# Mutating a minibinder against a DUF3106 protein

The target was a DUF3106 domain-containing protein from Gammaproteobacteria. Its binding site was mostly helical, with hydrophobic side chains bordered by polar and charged residues and loops.

Target sequence: MKFFGLLLFFIAYTTQVFANDCLYQRFETYANLQVEWQKDFTELIVSKFPELSDVAERNKKQQLALIRQRFVAFSIYLKTSPEKIQRQKAINQWVDLSPEVKEDLSLKYPEFKNALEKVNSFKAMPSHKDGEKLREILRTEIVPSHEFTGRLETFNSNVETLNDGSCR

Starting binder, 75 residues: DEELLEELKELFDFAEEYLDKYKDPSEFDQEDIGIFAEIVKKFAKKFGIELSKKEFYLYVEMVKMIFSVFLFFKN

Folding the sequences together gives this model.
């Protein structure tokens, strides 16, 4: 009886550890898909408009900082407050980053403060001289193209496979 | 798909009009995904479009991309 009860406790404990590993791997995969999308998007812009490489790279770096900030917040919640991960929603909604949440995490966790400061450094930069040109070519050349829509659909389909899985 | 291209052009224009309401990029928090979802819902309502779950998330990612470029490079 005691041996069998101890075995059931061990099985239940290891199941929770594997569930947290599953959530971590799934959210890490999501973060990696977002990074690859930003690389693909930037490469598409630069391949067609090499004169825009500087502004396109700045946008990529800013988006990578945002992706990392959310991953850091996820990692903190997974360890400290897993009930704050909104697991029943689509993966892009698992982590709430309202101003109140960002303030709280920044005060408590140096690693989140550092990630937030990186994001804020991009917000503090002056407007890029090529920003309006990038805006115009996105409207007229990139978005209304099969190359862009095909890549966006591929990214979205890969993310949807993460929403279909279960960590229980 | 030609219909998807035309809808994405319309979504782009709709999102641009929405963006023009904001003078300060800090008023729009890219970290708050709910804002982009609301924009897509308003777009669908305006044009009488029913979006599947997959289409809805595609359009949210499109709006996020538009905002990333316009809010941080707007003069």
């Amino acid at each position: 009886m005691k041996f069998f009860g101890l075995l059931l406790f061990f099985i239940a404990y290891t199941t929770q550890v594997f569930a947290n590993d599953c959530l971590y791997q799934r959210f890490e995969t999501y973060a990696n898909l977002q990074v690859e999308w930003q690389k693909d998007f930037t490469e598409l812009i630069v391949s067609k408009f090499p004169e825009l490489s500087d502004v396109a790279e700045r946008n990529k770096k800013q988006q990578l900082a945002l992706i990392r900030q959310r991953f850091v917040a996820f990692s903190i919640y997974l360890k400290t407050s897993p009930e704050k991960i909104q697991r029943q929603k689509a993966i892009n909604q698992w982590v709430d980053l309202s101003p109140e949440v960002k303030e709280d995490l920044s005060l408590k966790y140096p690693e989140f403060k550092n990630a937030l400061e990186k994001v804020n450094s991009f917000k503090a930069m002056p407007s890029h001289k090529d920003g309006e040109k990038l805006r115009e070519i996105l409207r007229t050349e990139i978005v209304p193209s099969h190359e862009f829509t095909g890549r966006l659909e591929t990214f979205n389909s890969n993310v949807e496979t993460l929403n279909d899985g279960s960590c229980r | 798909d030609e219909e998807l291209l035309e809808e994405l052009k319309e979504l782009f224009d709709f999102a641009e009009e929405y963006l023009d309401k904001y003078k300060d990029p800090s008023e729009f928090d890219q970290e708050d995904i709910g804002i982009f979802a609301e924009i897509v819902k308003k777009f669908a309502k305006k044009f009488g479009i029913e979006l599947s779950k997959k289409e809805f998330y595609l359009y949210v990612e499109m709006v996020k991309m538009i905002f990333s470029v316009f809010l941080f490079f707007k003069n």

All structures and binding outcomes here were computed, with no affinity measurements behind them. Each mutant was compared with the template, meaning the best design up to that point.

## Helix 1 and the end of helix 3

The first mutant carried F12H, and the predicted call was greatly reduced binding. In the template, Phe12 on binder helix 1 lay against the target's Leu138, Arg139 and Val143. Histidine is smaller and more polar, so it probably suited that largely greasy patch poorly. The mutant could not be placed reliably on the target, leaving its contacts unknown, and it was dropped.

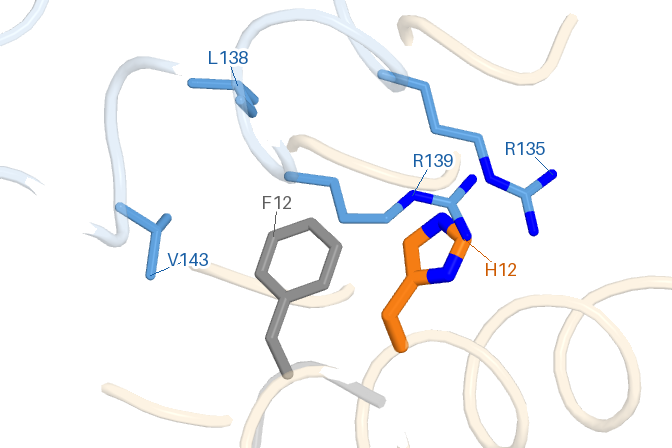
F12H laid onto the template's pose, with the old side chain gray, the new one orange and target residues Arg135, Leu138, Arg139 and Val143 blue. In every panel, a dashed line is a polar contact in that particular model; the text goes by what most predictions agree on, which may be fewer bonds.

Once F73S was introduced, the design became a tighter binder in the prediction. Phe73, at the end of binder helix 3, had touched target Val55, Arg58, Asn59, His128 and Gly131. Serine reached only Gly131 and Glu132, but the binder's neighbouring Phe72 gained contact with target Asn59 and a backbone-to-backbone hydrogen bond with His128. Removing the ring may have let the helix end settle better. This mutant became the template.

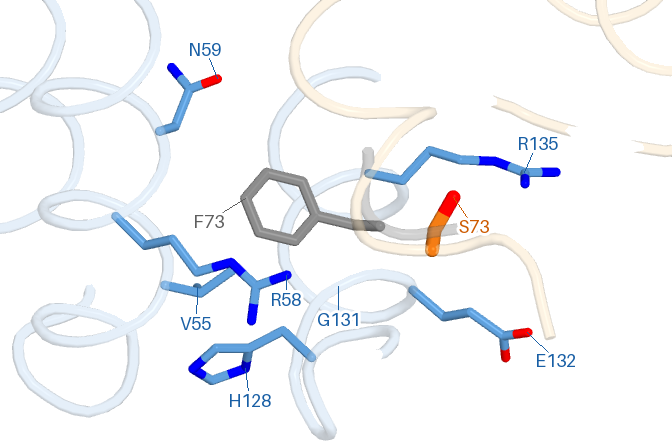
F73S among target Val55, Arg58, Asn59, His128, Gly131 and Glu132.

Introduced into the binder, E2Q gave a predicted affinity that was about the same. Binder Glu2 had only grazed target His146, and glutamine made no lasting contact, so the charge at this end of helix 1 seemed unimportant. The template kept Glu2.

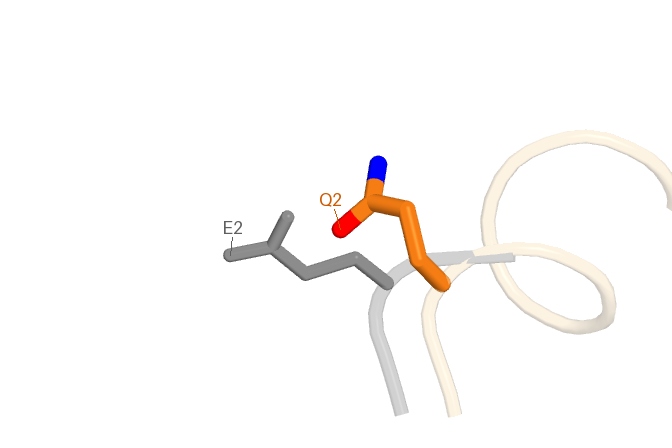
E2Q, with no target residue near enough to be drawn.

D1E with V69S was expected to weaken binding severely. Val69 on binder helix 3 had nestled against target Leu134 and Leu138, whereas serine just brushed Asn59 and Leu138. The binder's first residue went from no stable contact to a faint one with target Hi146. Lost hydrophobic packing at position 69 looked the likelier cause, though the mutations were not separated. Neither was kept.

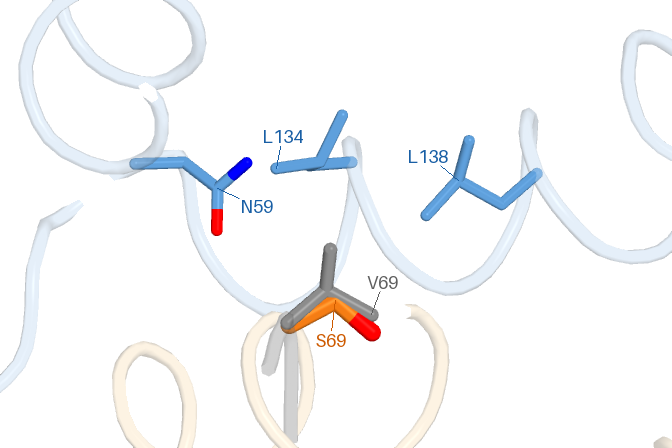
V69S beside target Asn59, Leu134 and Leu138.

Next came F12I with N75T, and the predicted call was reduced binding. Binder Ile12 still met target Arg139 and Val143 but no longer reached Leu138, while terminal residue 75 skimmed target Ser127 either way. Together with the histidine result, this suggested that position 12 needed reach as well as hydrophobicity, although N75T could have contributed. The template stayed.

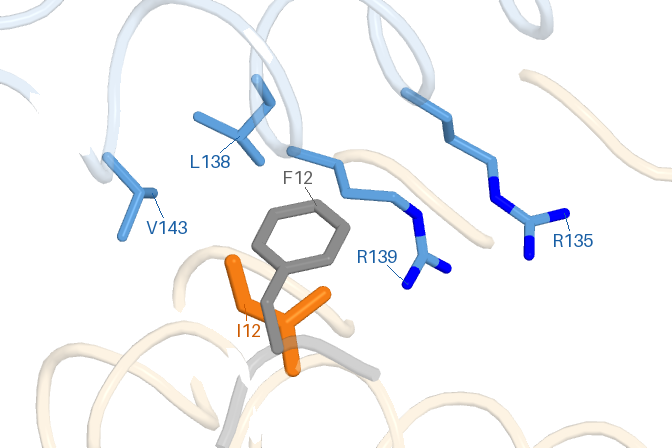
F12I beside target Arg135, Leu138, Arg139 and Val143.

## The loop before helix 2 and the helical faces

With D29G in place, the modelled binder was neither clearly tighter nor weaker. Asp29 in the binder's loop had formed a salt bridge with target Lys102, and glycine left only a glancing contact with Lys123. The bridge appeared dispensable, perhaps because binder Glu31 also paired with Lys102. Asp29 was retained.

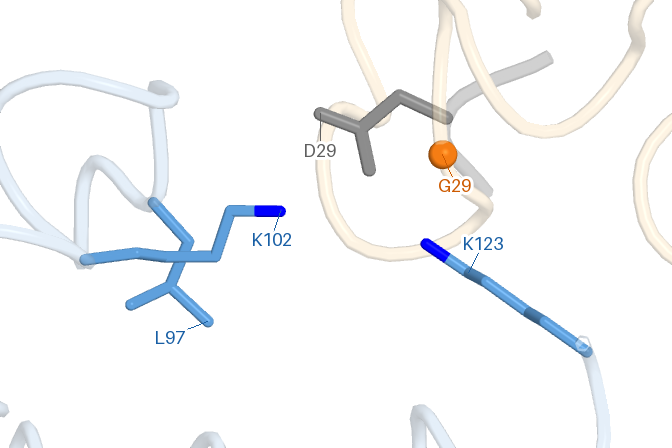
D29G near target Leu97, Lys102 and Lys123.

Introduced together, L5Q and F70D compromised the computed affinity. Binder Leu5 had rested on target Pro144 and Ser145; glutamine touched Pro144, His146 and Thr149 and hydrogen-bonded to the Pro144 backbone. Binder position 70 traded ring packing against target Arg135 for a salt bridge with it. Polar groups pay a price for shedding water, and the new bonds may not have covered it. Neither mutation could be blamed alone, and both were discarded.

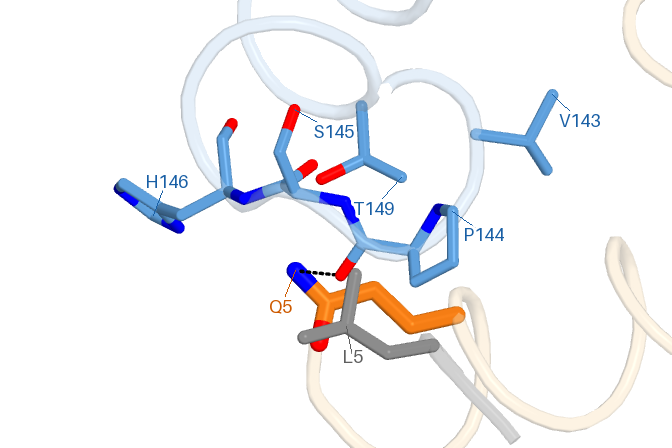
L5Q beside target Val143, Pro144, Ser145, His146 and Thr149.

E31R was expected to weaken binding. Binder Glu31 had lain against target Leu66, Gln69, Leu97 and Lys102, with a salt bridge to Lys102, a hydrogen bond to Gln69 and a backbone hydrogen bond to Arg70. Arginine held none of these, and binder Gln30 also lost contact with target Leu66. The nearby positive charges probably repelled it. The template kept Glu31.

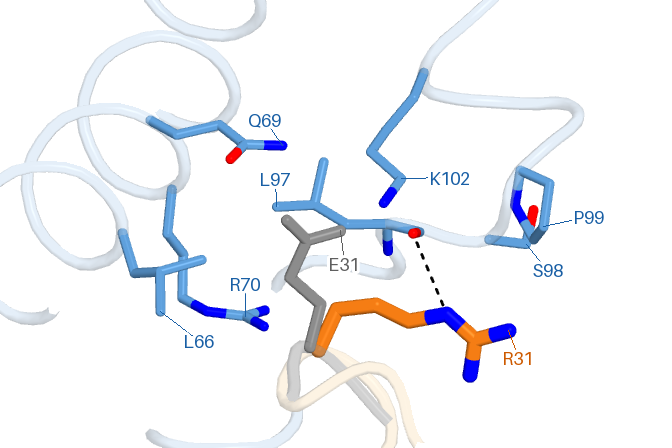
E31R with target Leu66, Gln69, Arg70, Leu97 and Lys102.

For S68F, the predicted call was reduced binding. Ser68 on binder helix 3 had hydrogen-bonded to target Asn59 and touched Gln63. Phenylalanine gave up that bond and lay on Gln63 and Leu66, both of which binder Gln30 lost, suggesting that the ring had crowded it out. New contacts from binder Gln30 to target Lys123 and from binder Asn75 to target Ser127 apparently did not compensate. Ser68 stayed.

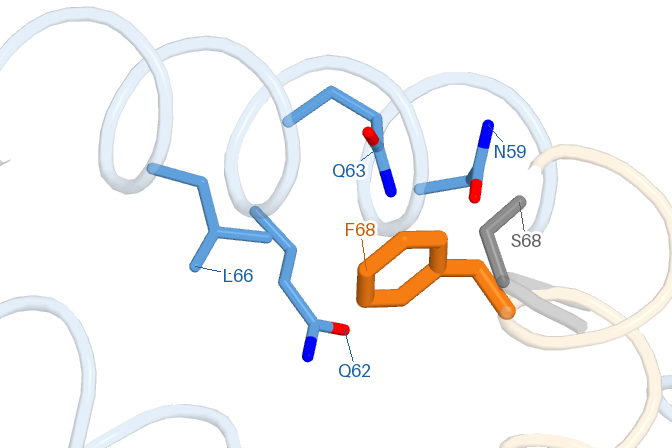
S68F among target Asn59, Gln62, Gln63 and Leu66.

Once E2Y and S73H were introduced, the design became a weaker binder in the prediction. Binder Tyr2 found no stable partner, while His73 touched target Glu132 and Arg135 and left Gly131. Backbone hydrogen bonding to target Ser127 shifted from binder Lys74 to Phe72 and Asn75, and binder Asp13 gained a salt bridge with target Arg139. Renewed bulk at position 73 was a plausible cause, though not an isolated one. The pair was dropped.

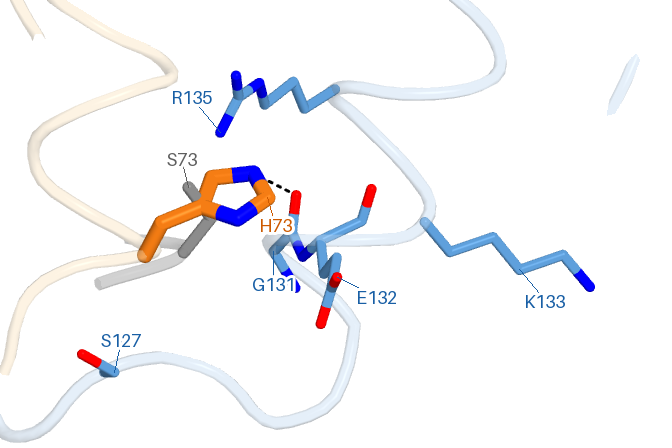
S73H near target Ser127, Gly131, Glu132 and Arg135.

Introduced into helix 1, K9L improved the predicted affinity. Binder Lys9 had scarcely reached target Val143, but leucine settled against Arg139, Val143 and Pro144. Binder Asp13 also gained a salt bridge to target Arg139, binder Leu58 a backbone hydrogen bond to Asn156, and binder Met65 contact with Leu138. Leucine probably extended the hydrophobic face while removing a positive charge near Arg139. The new template carried F73S and K9L.

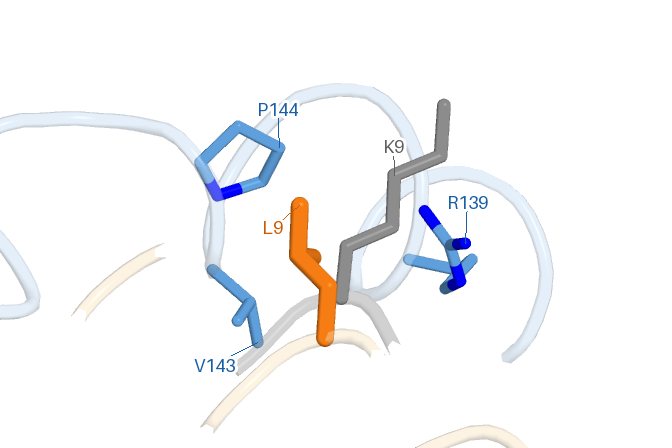
K9L beside target Arg139, Val143 and Pro144.

## Along helix 3 and its flanking contacts

K54W with E61I was expected to weaken binding greatly. Binder Lys54 had hydrogen-bonded to target Ser157 and, through its backbone, to Asn156, while lying against Glu160. Tryptophan touched the same residues without those bonds. Binder Ile61 kept contact with target Phe155 and added Asn156. Farther off, binder Val69 gained target Phe41, but binder Glu31 lost packing on target Gln69 and Lys102 and a salt bridge with Lys123. Extra hydrophobicity seemed a poor substitute for these polar side chains, though each mutation's share was unclear. Neither was kept.

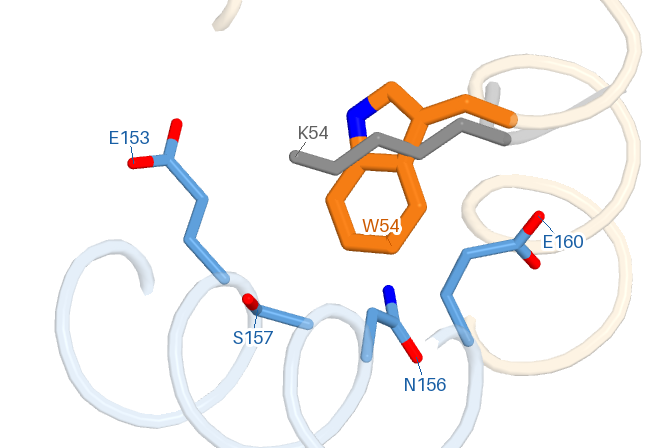
K54W beside target Glu153, Asn156, Ser157 and Glu160.

The next mutant combined E31D and F70Y, and the predicted call was enhanced binding. Binder Asp31 kept the salt bridge to target Lys102, the Leu97 contact and the backbone bond to Arg70. It gave up some packing and the Lys123 bridge, but formed a salt bridge with Arg70 and a hydrogen bond with Gln69. Binder Tyr70 leaned on target Arg135 as phenylalanine had.

Elsewhere, binder Ile33 gained target Arg70, while the links from binder Asp20 to target Arg135 and from binder Leu58's backbone to target Asn156 disappeared. The shorter acid may have fitted the basic patch better, but the credit belonged to the pair, and both joined the template.

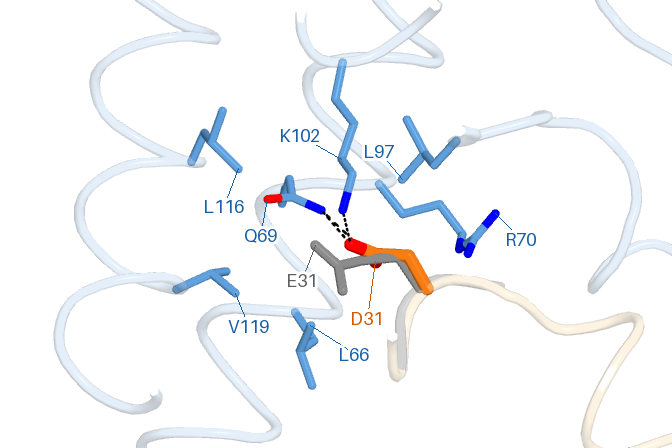
E31D among target Leu66, Gln69, Arg70, Leu97 and Lys102.

Once E61D was introduced, the modelled binder became far weaker. Binder Glu61 had rested against target Phe155; aspartate lost that contact and only grazed Leu152 and Asn156. Binder Leu9, Asp31 and Ile33 also lost their packing on target Pro144, Leu97 and Arg70, respectively. With charge unchanged, glutamate's length seemed to matter. Touching Phe155 was evidently no guarantee, however, since the earlier Ile61 double mutant had done so too. Glu61 stayed.

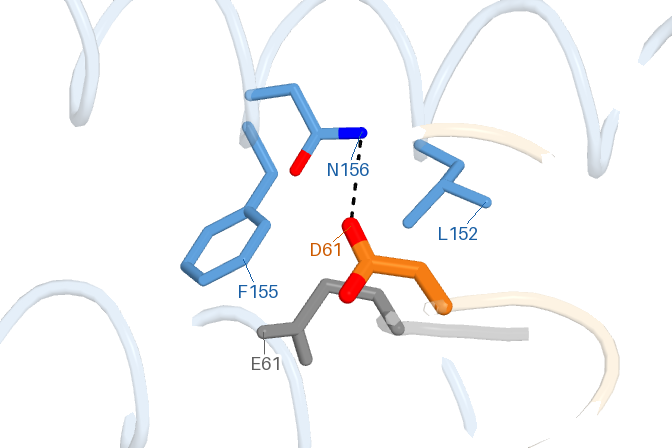
E61D near target Leu152, Phe155 and Asn156.

Introduced alone, S73K compromised the predicted affinity. In this template, binder Ser73 touched target Gly131, Glu132 and Arg135 and hydrogen-bonded to Arg135. Lysine lost Gly131 and that bond, and put a positive charge beside the arginine. Contacts from binder Ile33, Phe72 and Asn75 to target Arg70, Gln62 and Ser127, respectively, also went. Repulsion may have contributed, but excess size was the explanation that fitted phenylalanine, histidine and lysine alike. Ser73 was retained.

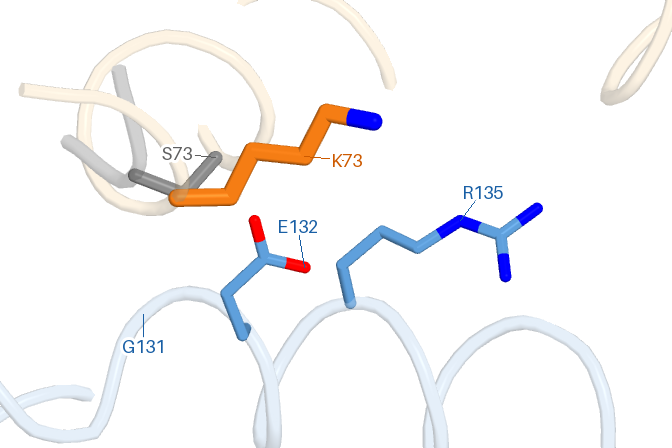
S73K beside target Gly131, Glu132 and Arg135.

L5I with F72L was expected to improve binding. Binder Ile5 sat on target Pro144 just as leucine had. Binder Leu72 kept target Arg58, Asn59 and the backbone bond with His128, but no longer met Gln62. Binder Ile33 lost target Arg70, and binder Lys74 and Asn75 lost their backbone bonds to target Ser127. These contacts did not explain the gain, and neither mutation was tried alone. Both were carried forward.

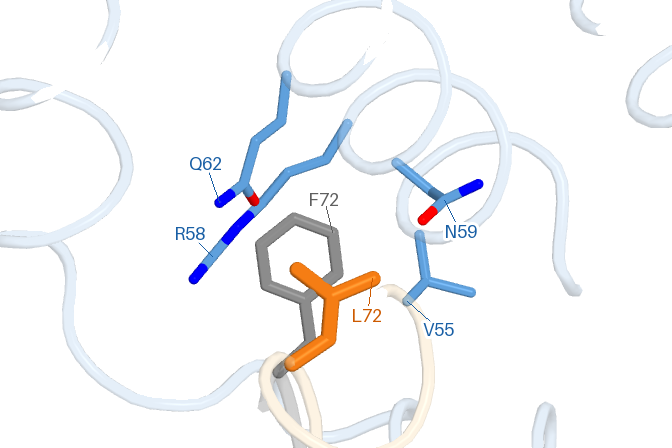
F72L beside target Val55, Arg58, Asn59 and Gln62.

## What the target wanted from a binder

The best design carried L5I, K9L, E31D, F70Y, F72L and F73S. It was predicted to bind far better than the starting binder, with a confidently modelled interface.

Final sequence: DEELIEELLELFDFAEEYLDKYKDPSEFDQDDIGIFAEIVKKFAKKFGIELSKKEFYLYVEMVKMIFSVYLLSKN

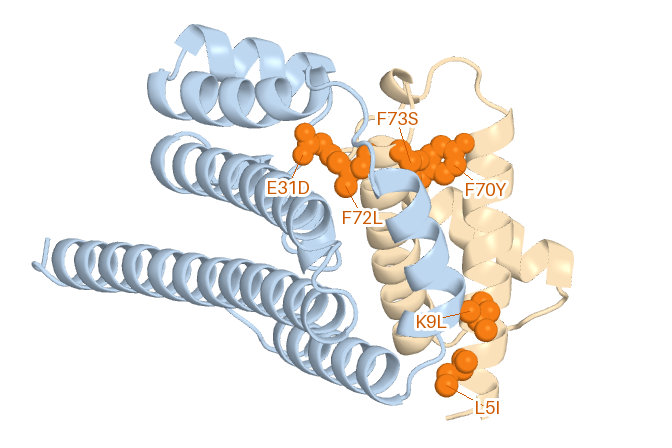
The final complex, with the target pale blue, the binder pale orange and the side chains that differ from the start as orange spheres.

The predictions favored a hydrophobic face over target Leu134, Leu138, Val143 and Pro144, supplied by binder Leu9, Phe12 and Val69 and an aliphatic residue at position 5. Binder Met62 and Met65, never mutated, extended that face to target Phe148 and Phe41. Along the edge, binder Asp13 and Glu16 paired with target Arg139 and Arg135, and the favored designs kept an aromatic ring at position 70 against Arg135.

Elsewhere on the binder, the predictions favored an acid at 31 facing target Arg70 and Lys102, a full-length glutamate at 61 against target Phe155, and small hydrogen-bonding serines at 68 and 73. Lys54 also looked worth keeping, though it was only changed as part of a pair, while positions 2 and 29 each tolerated a substitution. The changes to avoid, by these predictions, were polar residues in the hydrophobic face, a shorter acid at 61, bulk at 68 or 73, and positive charge beside the target's arginines and lysines.